Nanobody design against a YCII-related domain-containing protein

The target is a YCII-related domain-containing protein from Propionimicrobium.

Target sequence: MKYYAVEYTYRSDADVAATRPAHRKYLASLRDQGKLLGGGPLIDAAASALIIFKASDEKDCEEMIGKDPMQTEGVMEYYSITEWNPVTRDFDVES

Starting nanobody, numbered sequentially along the chain: QVQLVESGGGLVQAGGSLRLSCAASGATSSLKTMTWFRQAPGKEREFVAAVTLLAGITTYLPSVKGRFTISRDNAKNTVYLQMSSLKPEDTAVYYCGGNLGYGGGREALVDYWGQGTQVTVSS

Predicted structure:
């Protein structure tokens, strides 16, 4: 299993708030399965979020993104996937 | 660098079908998404379809959904656009796009363009 830093960028004309409850429910389900280390909006950046996935490879990570309501409801303009080595951890996550 | 070459365009009657191909060469492992756009005379270039190359996630312009299918053959570095139930308003030059990122709906997200192939649908 690997860790992936994923940044979402939302369409400026999309109603992100309308999709956010379903999105947060989806992220909570991934966390309960041990597939999410954390996620949330980037505070000083327009319409974006950072999510840390635990996945077997980049394809598995992309498949999880593809099921996110932010993607399925067309809110997402683009996203990036970068493999992340969590050398230092400051939040309580499973190993 | 990536080079994209479209083929498969032509003249077809309304209700007919065509399959477009886009062959990618060069540094193709850097591509994350391949796209199709189209441009009719006097109009702006319009997004048609996109597919991500790893997971195969597809996105379509609503007016073509159900009529057009984008697919990929990673072994050949080729993406296809199967067009069926063609209408005169589908007449355009169709462009293949290659993106280094995971996005497909906007022209500005395309990093590499093909030269285009003409599709003409007669009534």
């Amino acid at each position: 299993m690997k860790y992936y830093a994923v940044e979402y960028t939302y369409r400026s004309d999309a109603d992100v708030a309308a999709t956010r409850p379903a999105h947060r429910k989806y992220l909570a389900s991934l966390r309960d399965q041990g597939k999410l280390l954390g996620g949330g909006p980037l505070i000083d950046a327009a319409a974006s979020a950072l999510i840390i996935f635990k996945a077997s490879d980049e394809k598995d990570c992309e498949e999880m993104i593809g099921k996110d309501p932010m993607q399925t409801e067309g809110v997402m303009e683009y996203y990036s996937i970068t493999e992340w080595n969590p050398v230092t951890r400051d939040f309580d996550v499973e190993s | 660098q990536v080079q994209l070459v479209e083929s498969g365009g032509g003249l077809v009657q309304a209700g007919g079908s065509l399959r477009l191909s886009c062959a990618a060469s060069g540094a193709t492992s850097s591509l994350k998404t391949m796209t199709w756009f189209r441009q009719a005379p006097g109009k702006e270039r319009e997004f048609v379809a996109a597919v991500t190359l790893l997971a195969g996630i597809t996105t379509y312009l609503p007016s073509v959904k159900g009529r057009f299918t984008i697919s990929r053959d990673n072994a050949k570095n080729t993406v296809y656009l199967q067009m069926s139930s063609l209408k005169p308003e589908d007449t355009a030059v169709y462009y293949c796009g290659g993106n280094l990122g995971y996005g497909g709906g906007r022209e500005a997200l395309v990093d590499y363009w093909g030269q285009g192939t003409q599709v003409t649908v007669s009534s």

All structures and binding effects described here come from computation rather than measurement.

1. Swapping the binder's isoleucine 57 to alanine and tyrosine 102 to arginine is predicted to impair binding severely. No reliable complex emerges. In the starting design, Tyr102 of CDR3 hydrogen-bonds to target Glu58, lies against Glu62, Tyr79 and Ile81, and pairs backbones with Tyr79. Ile57 of CDR2 only grazes the target, so losing the ring is the likelier cause.

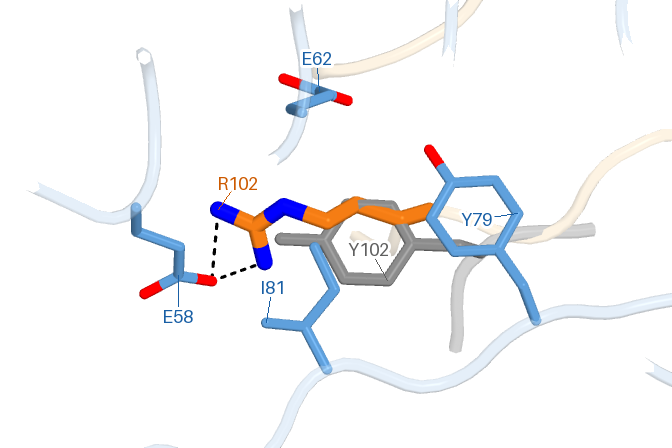
Tyrosine 102 to arginine near target Glu58, Glu62, Tyr79 and Ile81, with the old side chain gray, the new one orange and target residues blue. These views use one predicted model apiece and draw its polar contacts as dashes; the discussion ignores those that don't recur across predictions.

2. With threonine 52 changed to aspartate and alanine 55 to leucine, the design badly underperforms in silico. Its placement is uncertain. Both original CDR2 residues rest on target Glu62, and Thr52 hydrogen-bonds to it. Aspartate may repel that glutamate, while leucine may crowd it.

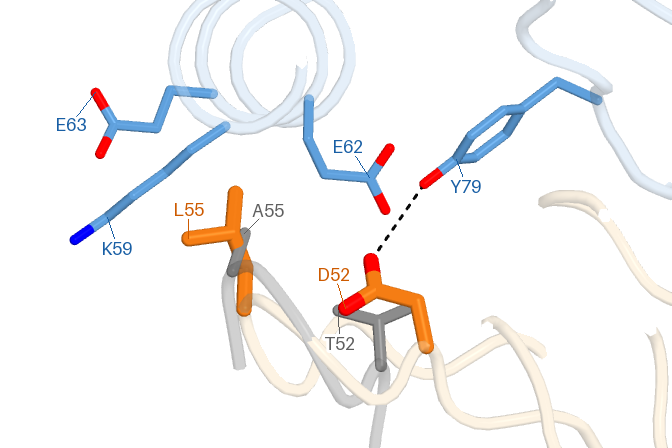
Threonine 52 to aspartate and alanine 55 to leucine near target Lys59, Glu62 and Glu63.

3. Threonine 52 to tyrosine, paired with glycine 56 to lysine, is computed to be strongly unfavorable. No dependable pose results. Gly56 only brushes target Glu62, whereas Thr52 bonds to it at close range, where an aromatic ring probably lacks room.

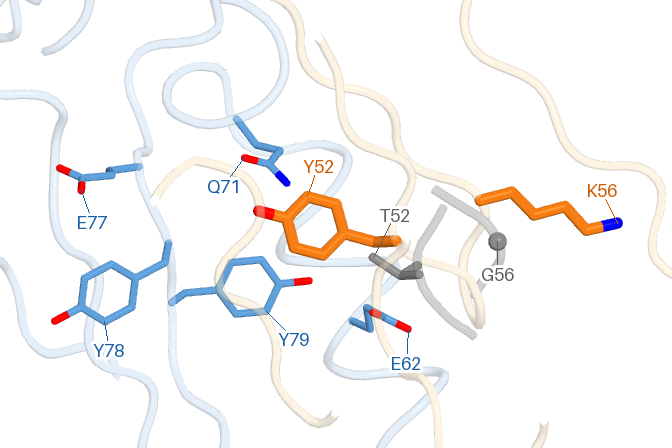
Threonine 52 to tyrosine and glycine 56 to lysine near target Glu62, Gln71 and Tyr79.

4. Changing isoleucine 57 to valine and glycine 104 to leucine is predicted to improve binding. Val57 settles against target Gly66. In CDR3, where glycine scarcely reached target Glu77, Leu104 forms a backbone hydrogen bond with it and covers Tyr79. Target Glu62 also gains packing from binder Leu54 and a hydrogen bond from Tyr102. Either swap may contribute, and both enter the working design.

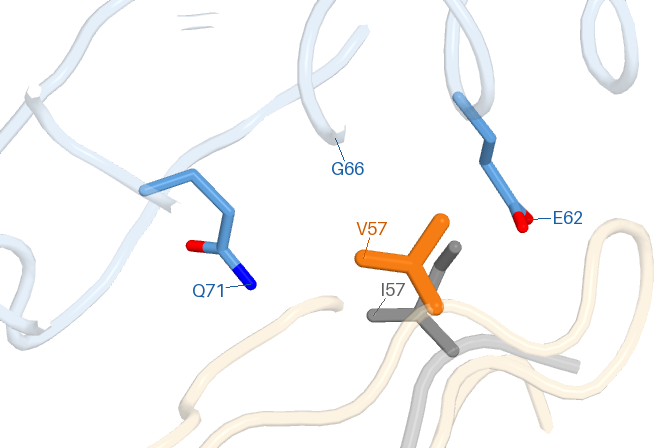
Isoleucine 57 to valine near target Glu62, Gly66 and Gln71.

5. The design with threonine 52 swapped to serine and leucine 109 to alanine is far inferior by the score. It has no trustworthy pose. Serine keeps the hydroxyl that threonine offers target Glu62, but alanine is probably too short to replace Leu109 of CDR3 against target Tyr78.

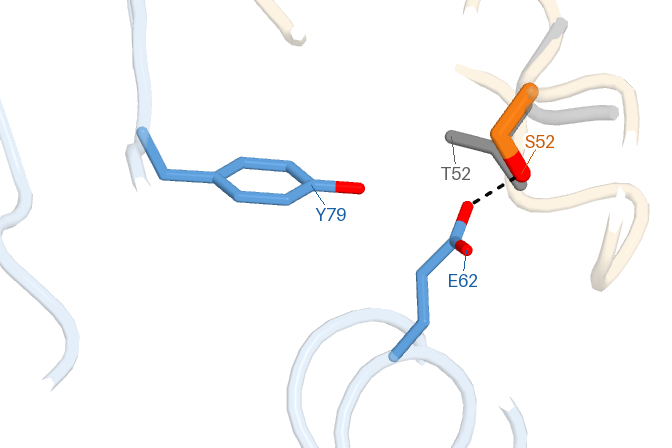
Threonine 52 to serine near target Glu62 and Tyr79.

6. Leucine 54 to asparagine, together with valine 57 to leucine, underperforms the working design in silico. Leu54 of CDR2 lies across target Glu58, Lys59 and Glu62, which asparagine only skims. Leu57 meets target Glu62 instead of Gly66, and binder Thr52 and Ala55 each lose an interaction with Glu62. The loop appears less well seated.

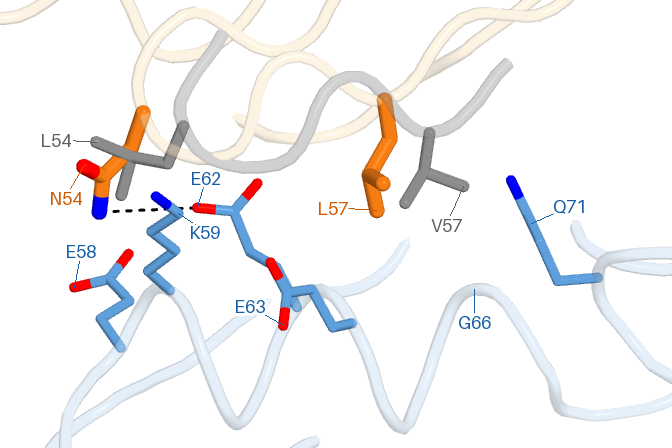
Leucine 54 to asparagine and valine 57 to leucine near target Glu58, Lys59, Glu62 and Gly66.

7. Swapping leucine 54 to tryptophan and tyrosine 102 to leucine is computed to be highly unfavorable. The complex cannot be modelled with confidence. Leucine lacks the hydroxyl that Tyr102 presents to target Glu58 and Glu62, and tryptophan may be too bulky for the same stretch of helix.

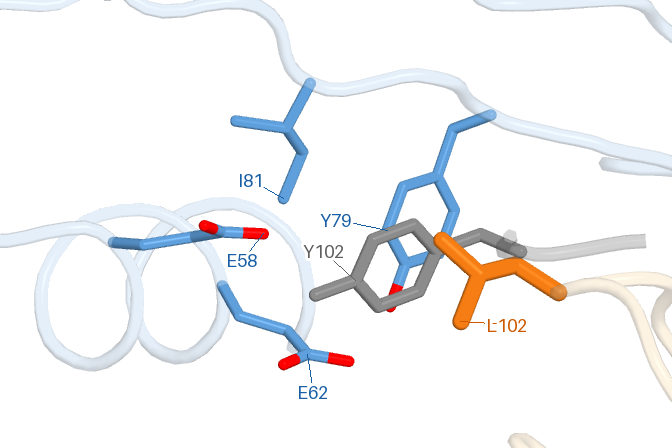
Tyrosine 102 to leucine near target Glu58, Glu62, Tyr79 and Ile81.

8. Changing both leucine 104 and leucine 109 to aspartate is predicted to impair binding greatly. No reliable pose remains. The leucines cover target Tyr79 and Tyr78, respectively. Aspartates suit those aromatic surfaces poorly and may also be repelled by target Glu77.

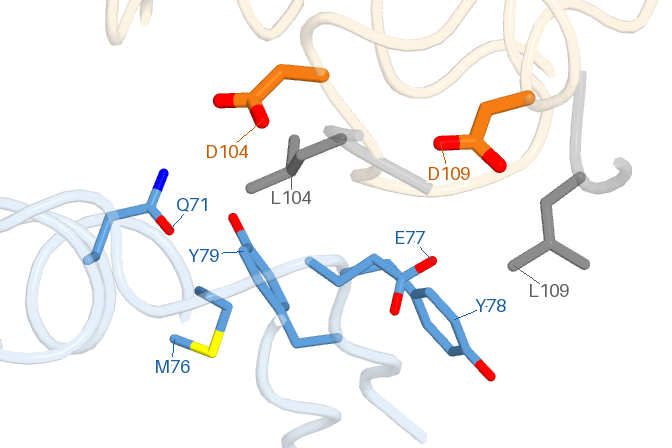
Leucines 104 and 109 to aspartate near target Glu77, Tyr78 and Tyr79.

9. With valine 57 returned to isoleucine and glycine 105 swapped to proline, the design is much inferior by the score. Its pose is unresolved. Isoleucine was tolerated at the start, so suspicion falls on proline. Gly105 forms a backbone hydrogen bond with target Glu77, and proline both lacks an amide hydrogen and restricts the loop's shape.

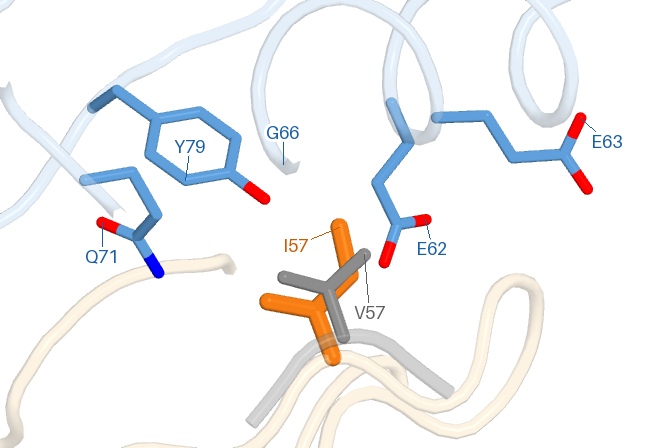
Valine 57 to isoleucine near target Glu62, Gly66 and Gln71.

10. Leucine 53 to alanine, combined with tyrosine 102 to asparagine, underperforms sharply in silico. The model finds no convincing placement. Leu53 of CDR2 hardly meets target Glu62, so the likelier problem is that asparagine cannot span target Glu58, Glu62, Tyr79 and Ile81 as tyrosine does.

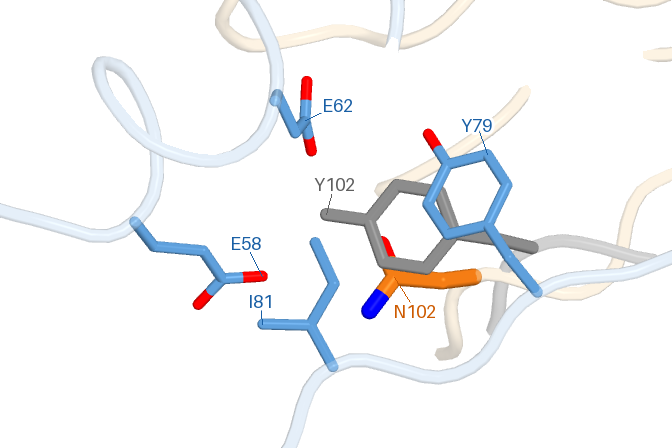
Tyrosine 102 to asparagine near target Glu58, Glu62, Tyr79 and Ile81.

11. Swapping threonine 52 to serine and glycine 103 to valine is computed to be favorable. Val103 gives CDR3 a hydrophobic contact with target Tyr78, which glycine only approached. Binder Leu104 gains packing on target Met76 and Glu77, and the backbone of binder Thr58 bonds to target Gln71. These gains seem to outweigh the loosened hold of Ser52 and Leu54 on target Glu62. Both swaps join the working design, and the tolerance of serine points to Ala109 as the trouble in design 5.

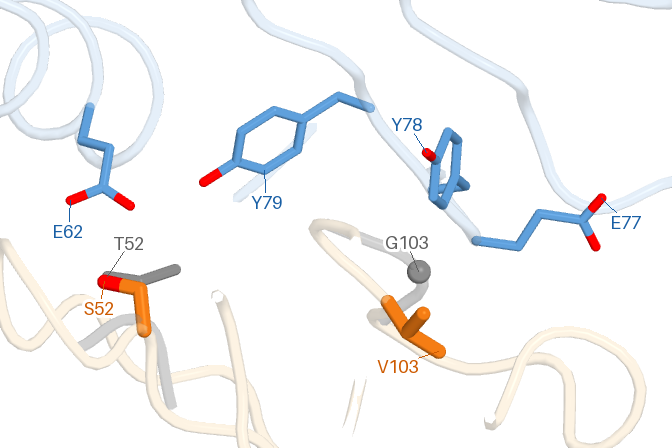
Threonine 52 to serine and glycine 103 to valine near target Glu62, Glu77, Tyr78 and Tyr79.

12. Alanine 55 to glycine, with leucine 104 to serine, is far inferior by the score. Gly55 keeps the backbone bond to target Glu62 but loses the packing. Ser104 hydrogen-bonds to the backbone of target Met76 and Glu77, yet gives up leucine's packing on them and on Tyr79. Binder Tyr102 and Gly105 also lose bonds to target Glu62 and Glu77, respectively. The new polar contacts apparently cannot compensate.

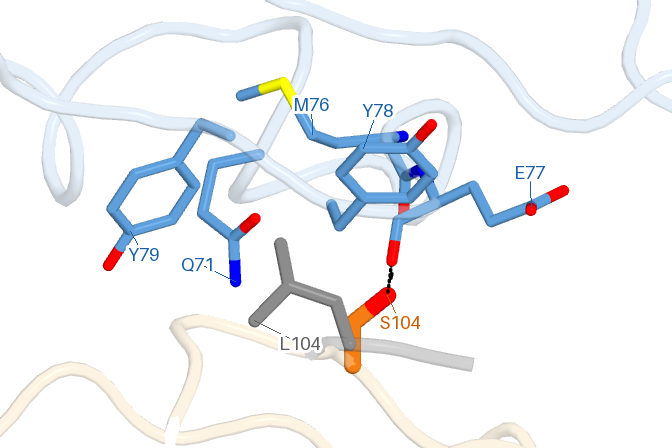
Leucine 104 to serine near target Met76, Glu77 and Tyr79.

13. The design changing threonine 33 to asparagine and glycine 56 to aspartate outperforms the working design in silico. Position 33 in CDR1 makes no lasting contact before or after, and Asp56 only brushes target Glu62, so direct contacts do not explain the result. The effect may lie in loop shape, since binder Leu54 gains packing and a backbone bond with target Glu62, while Ala55 reaches Glu63. Both swaps are kept.

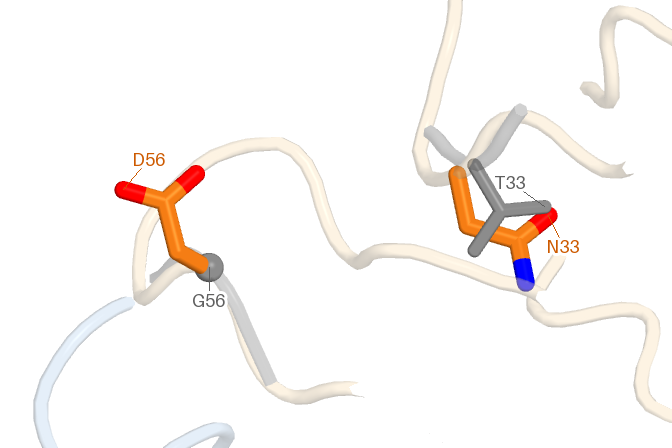
Threonine 33 to asparagine and glycine 56 to aspartate, with no target residue close enough to be drawn.

14. Swapping glycine 105 to tyrosine and alanine 108 to aspartate is predicted to improve binding. Tyr105 preserves the backbone bond to target Glu77 and lays its ring against Arg11 and Glu77. Binder Val57 gains contact with target Gln71, while Leu109 loses contact with Glu77. Position 108 stays clear of the target, so tyrosine is the more plausible contributor, though it is not tested alone. The working design takes both.

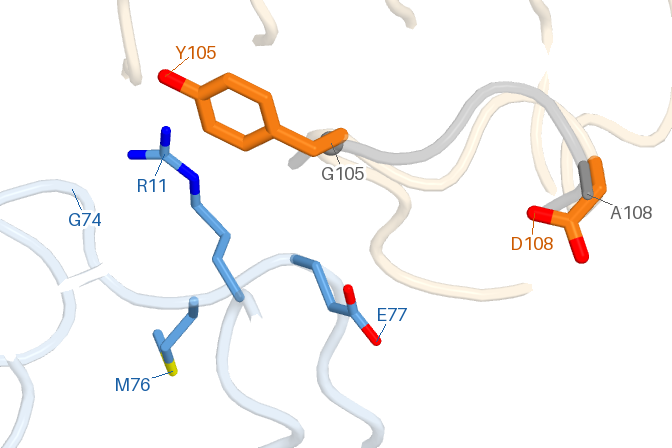
Glycine 105 to tyrosine and alanine 108 to aspartate near target Arg11, Met76 and Glu77.

15. Leucine 54 to threonine, alongside leucine 109 to phenylalanine, is computed to be very unfavorable. Phe109 still covers target Tyr78 and also reaches Glu77. Thr54 hydrogen-bonds to target Glu62 but gives up leucine's packing on Glu58, Lys59 and Glu62. Binder Ala55 loses its bond to Glu62 and its contact with Glu63, and Val57 leaves target Gly66, suggesting that the damage lies mainly in CDR2.

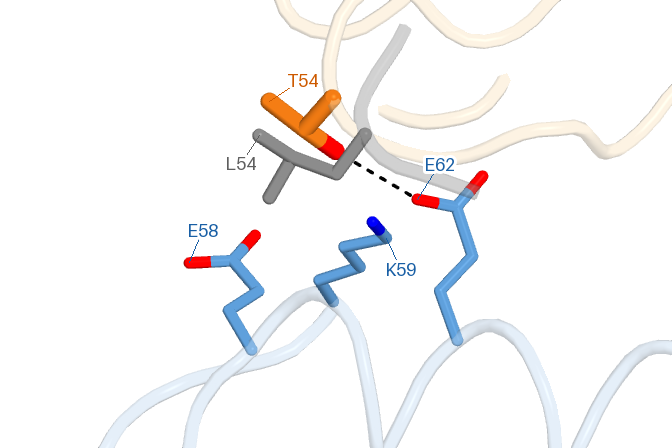
Leucine 54 to threonine near target Glu58, Lys59 and Glu62.

16. Changing serine 52 to arginine and alanine 55 to proline is predicted to impair binding heavily. No credible pose is found. In the working design, the Ser52 hydroxyl and the Ala55 backbone both bond to target Glu62. Arginine has a complementary charge but may not fit, and proline cannot donate a backbone hydrogen bond.

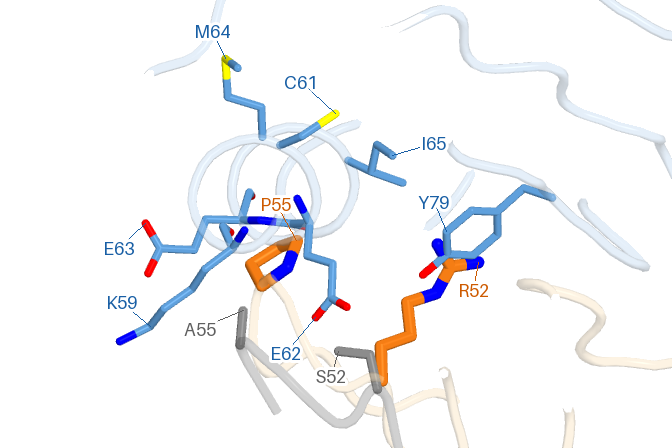
Serine 52 to arginine and alanine 55 to proline, laid onto the earlier design's pose near target Lys59, Glu62 and Glu63.

17. With leucine 54 swapped to serine and leucine 104 to glycine, the design greatly underperforms in silico. Its position on the target is uncertain. The swaps remove hydrophobic side chains from both the target helix at Glu58, Lys59 and Glu62 and the patch at Met76, Glu77 and Tyr79, probably loosening both loops at once.

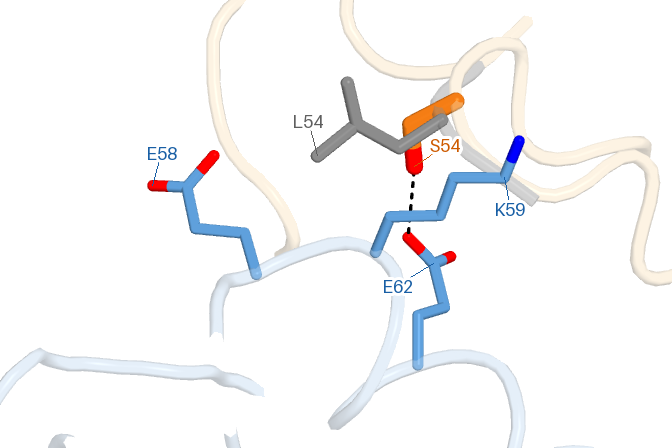
Leucine 54 to serine near target Glu58, Lys59 and Glu62.

18. Alanine 55 to valine, with tyrosine 102 to asparagine, is markedly inferior by the score. Asn102 retains packing and backbone pairing with target Tyr79 but loses Glu58, Glu62 and Ile81. Val55 adds contact with target Lys59, yet both it and binder Leu54 lose their backbone bonds to Glu62. Backbone pairing at 102 seems insufficient without the tyrosine side chain.

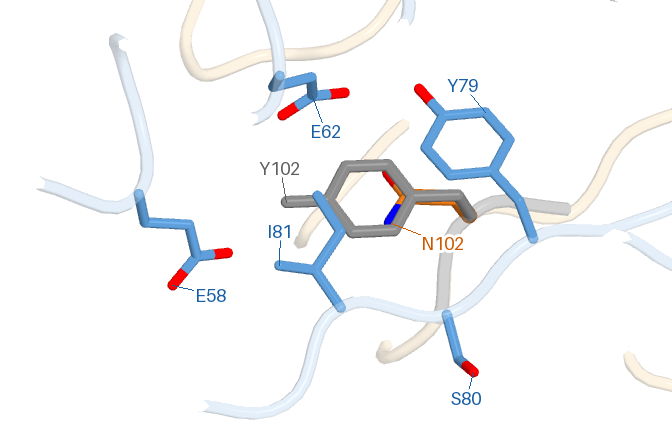
Tyrosine 102 to asparagine near target Glu58, Glu62, Tyr79 and Ile81.

The best overall is design 14, which carries the swaps from designs 4, 11, 13 and 14. It has a confidently modelled interface and is predicted to bind far better than the starting nanobody.

Final sequence: QVQLVESGGGLVQAGGSLRLSCAASGATSSLKNMTWFRQAPGKEREFVAAVSLLADVTTYLPSVKGRFTISRDNAKNTVYLQMSSLKPEDTAVYYCGGNLGYVLYREDLVDYWGQGTQVTVSS

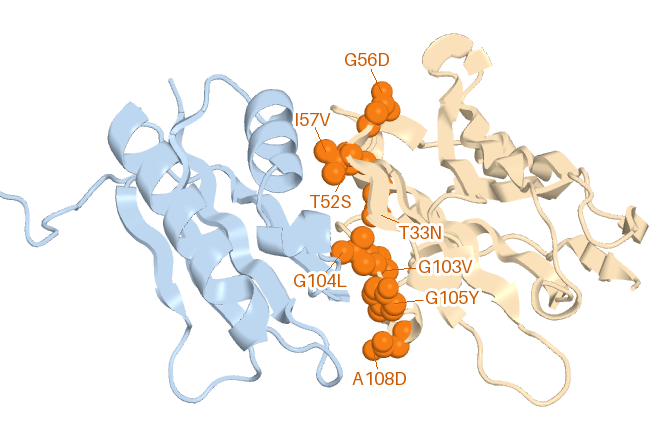
The final complex, with the target pale blue, the binder pale orange and side chains that differ from the start as orange spheres.

The predictions favor a binder that grips both the target helix around Glu62 and the strand from Glu77 to Ile81. Binder Tyr102 bridges the two, hydrogen-bonding to the helix glutamates and packing on the strand.

On the helix side, they favor a small hydroxyl residue at binder position 52, leucine at 54, alanine at 55 and valine at 57. Binder Lys32 forms a salt bridge with target Glu58, and binder Thr58 and Thr59 bond to target Gln71, although these three are never varied.

Along the strand, they favor hydrophobic or aromatic side chains on the binder: Val103 and Leu109 against target Tyr78, Leu104 against Met76 and Tyr79, and Tyr105 against Arg11 and Glu77. Target Glu77 also pairs with the backbone at binder positions 104 and 105 and forms a salt bridge with binder Arg106.

The predictions argue against replacing Tyr102, putting small or polar residues at 54, 104 or 109, adding bulk or charge at 52, and placing proline at 55 or 105. Because every design makes two swaps, these preferences for individual positions remain inferences.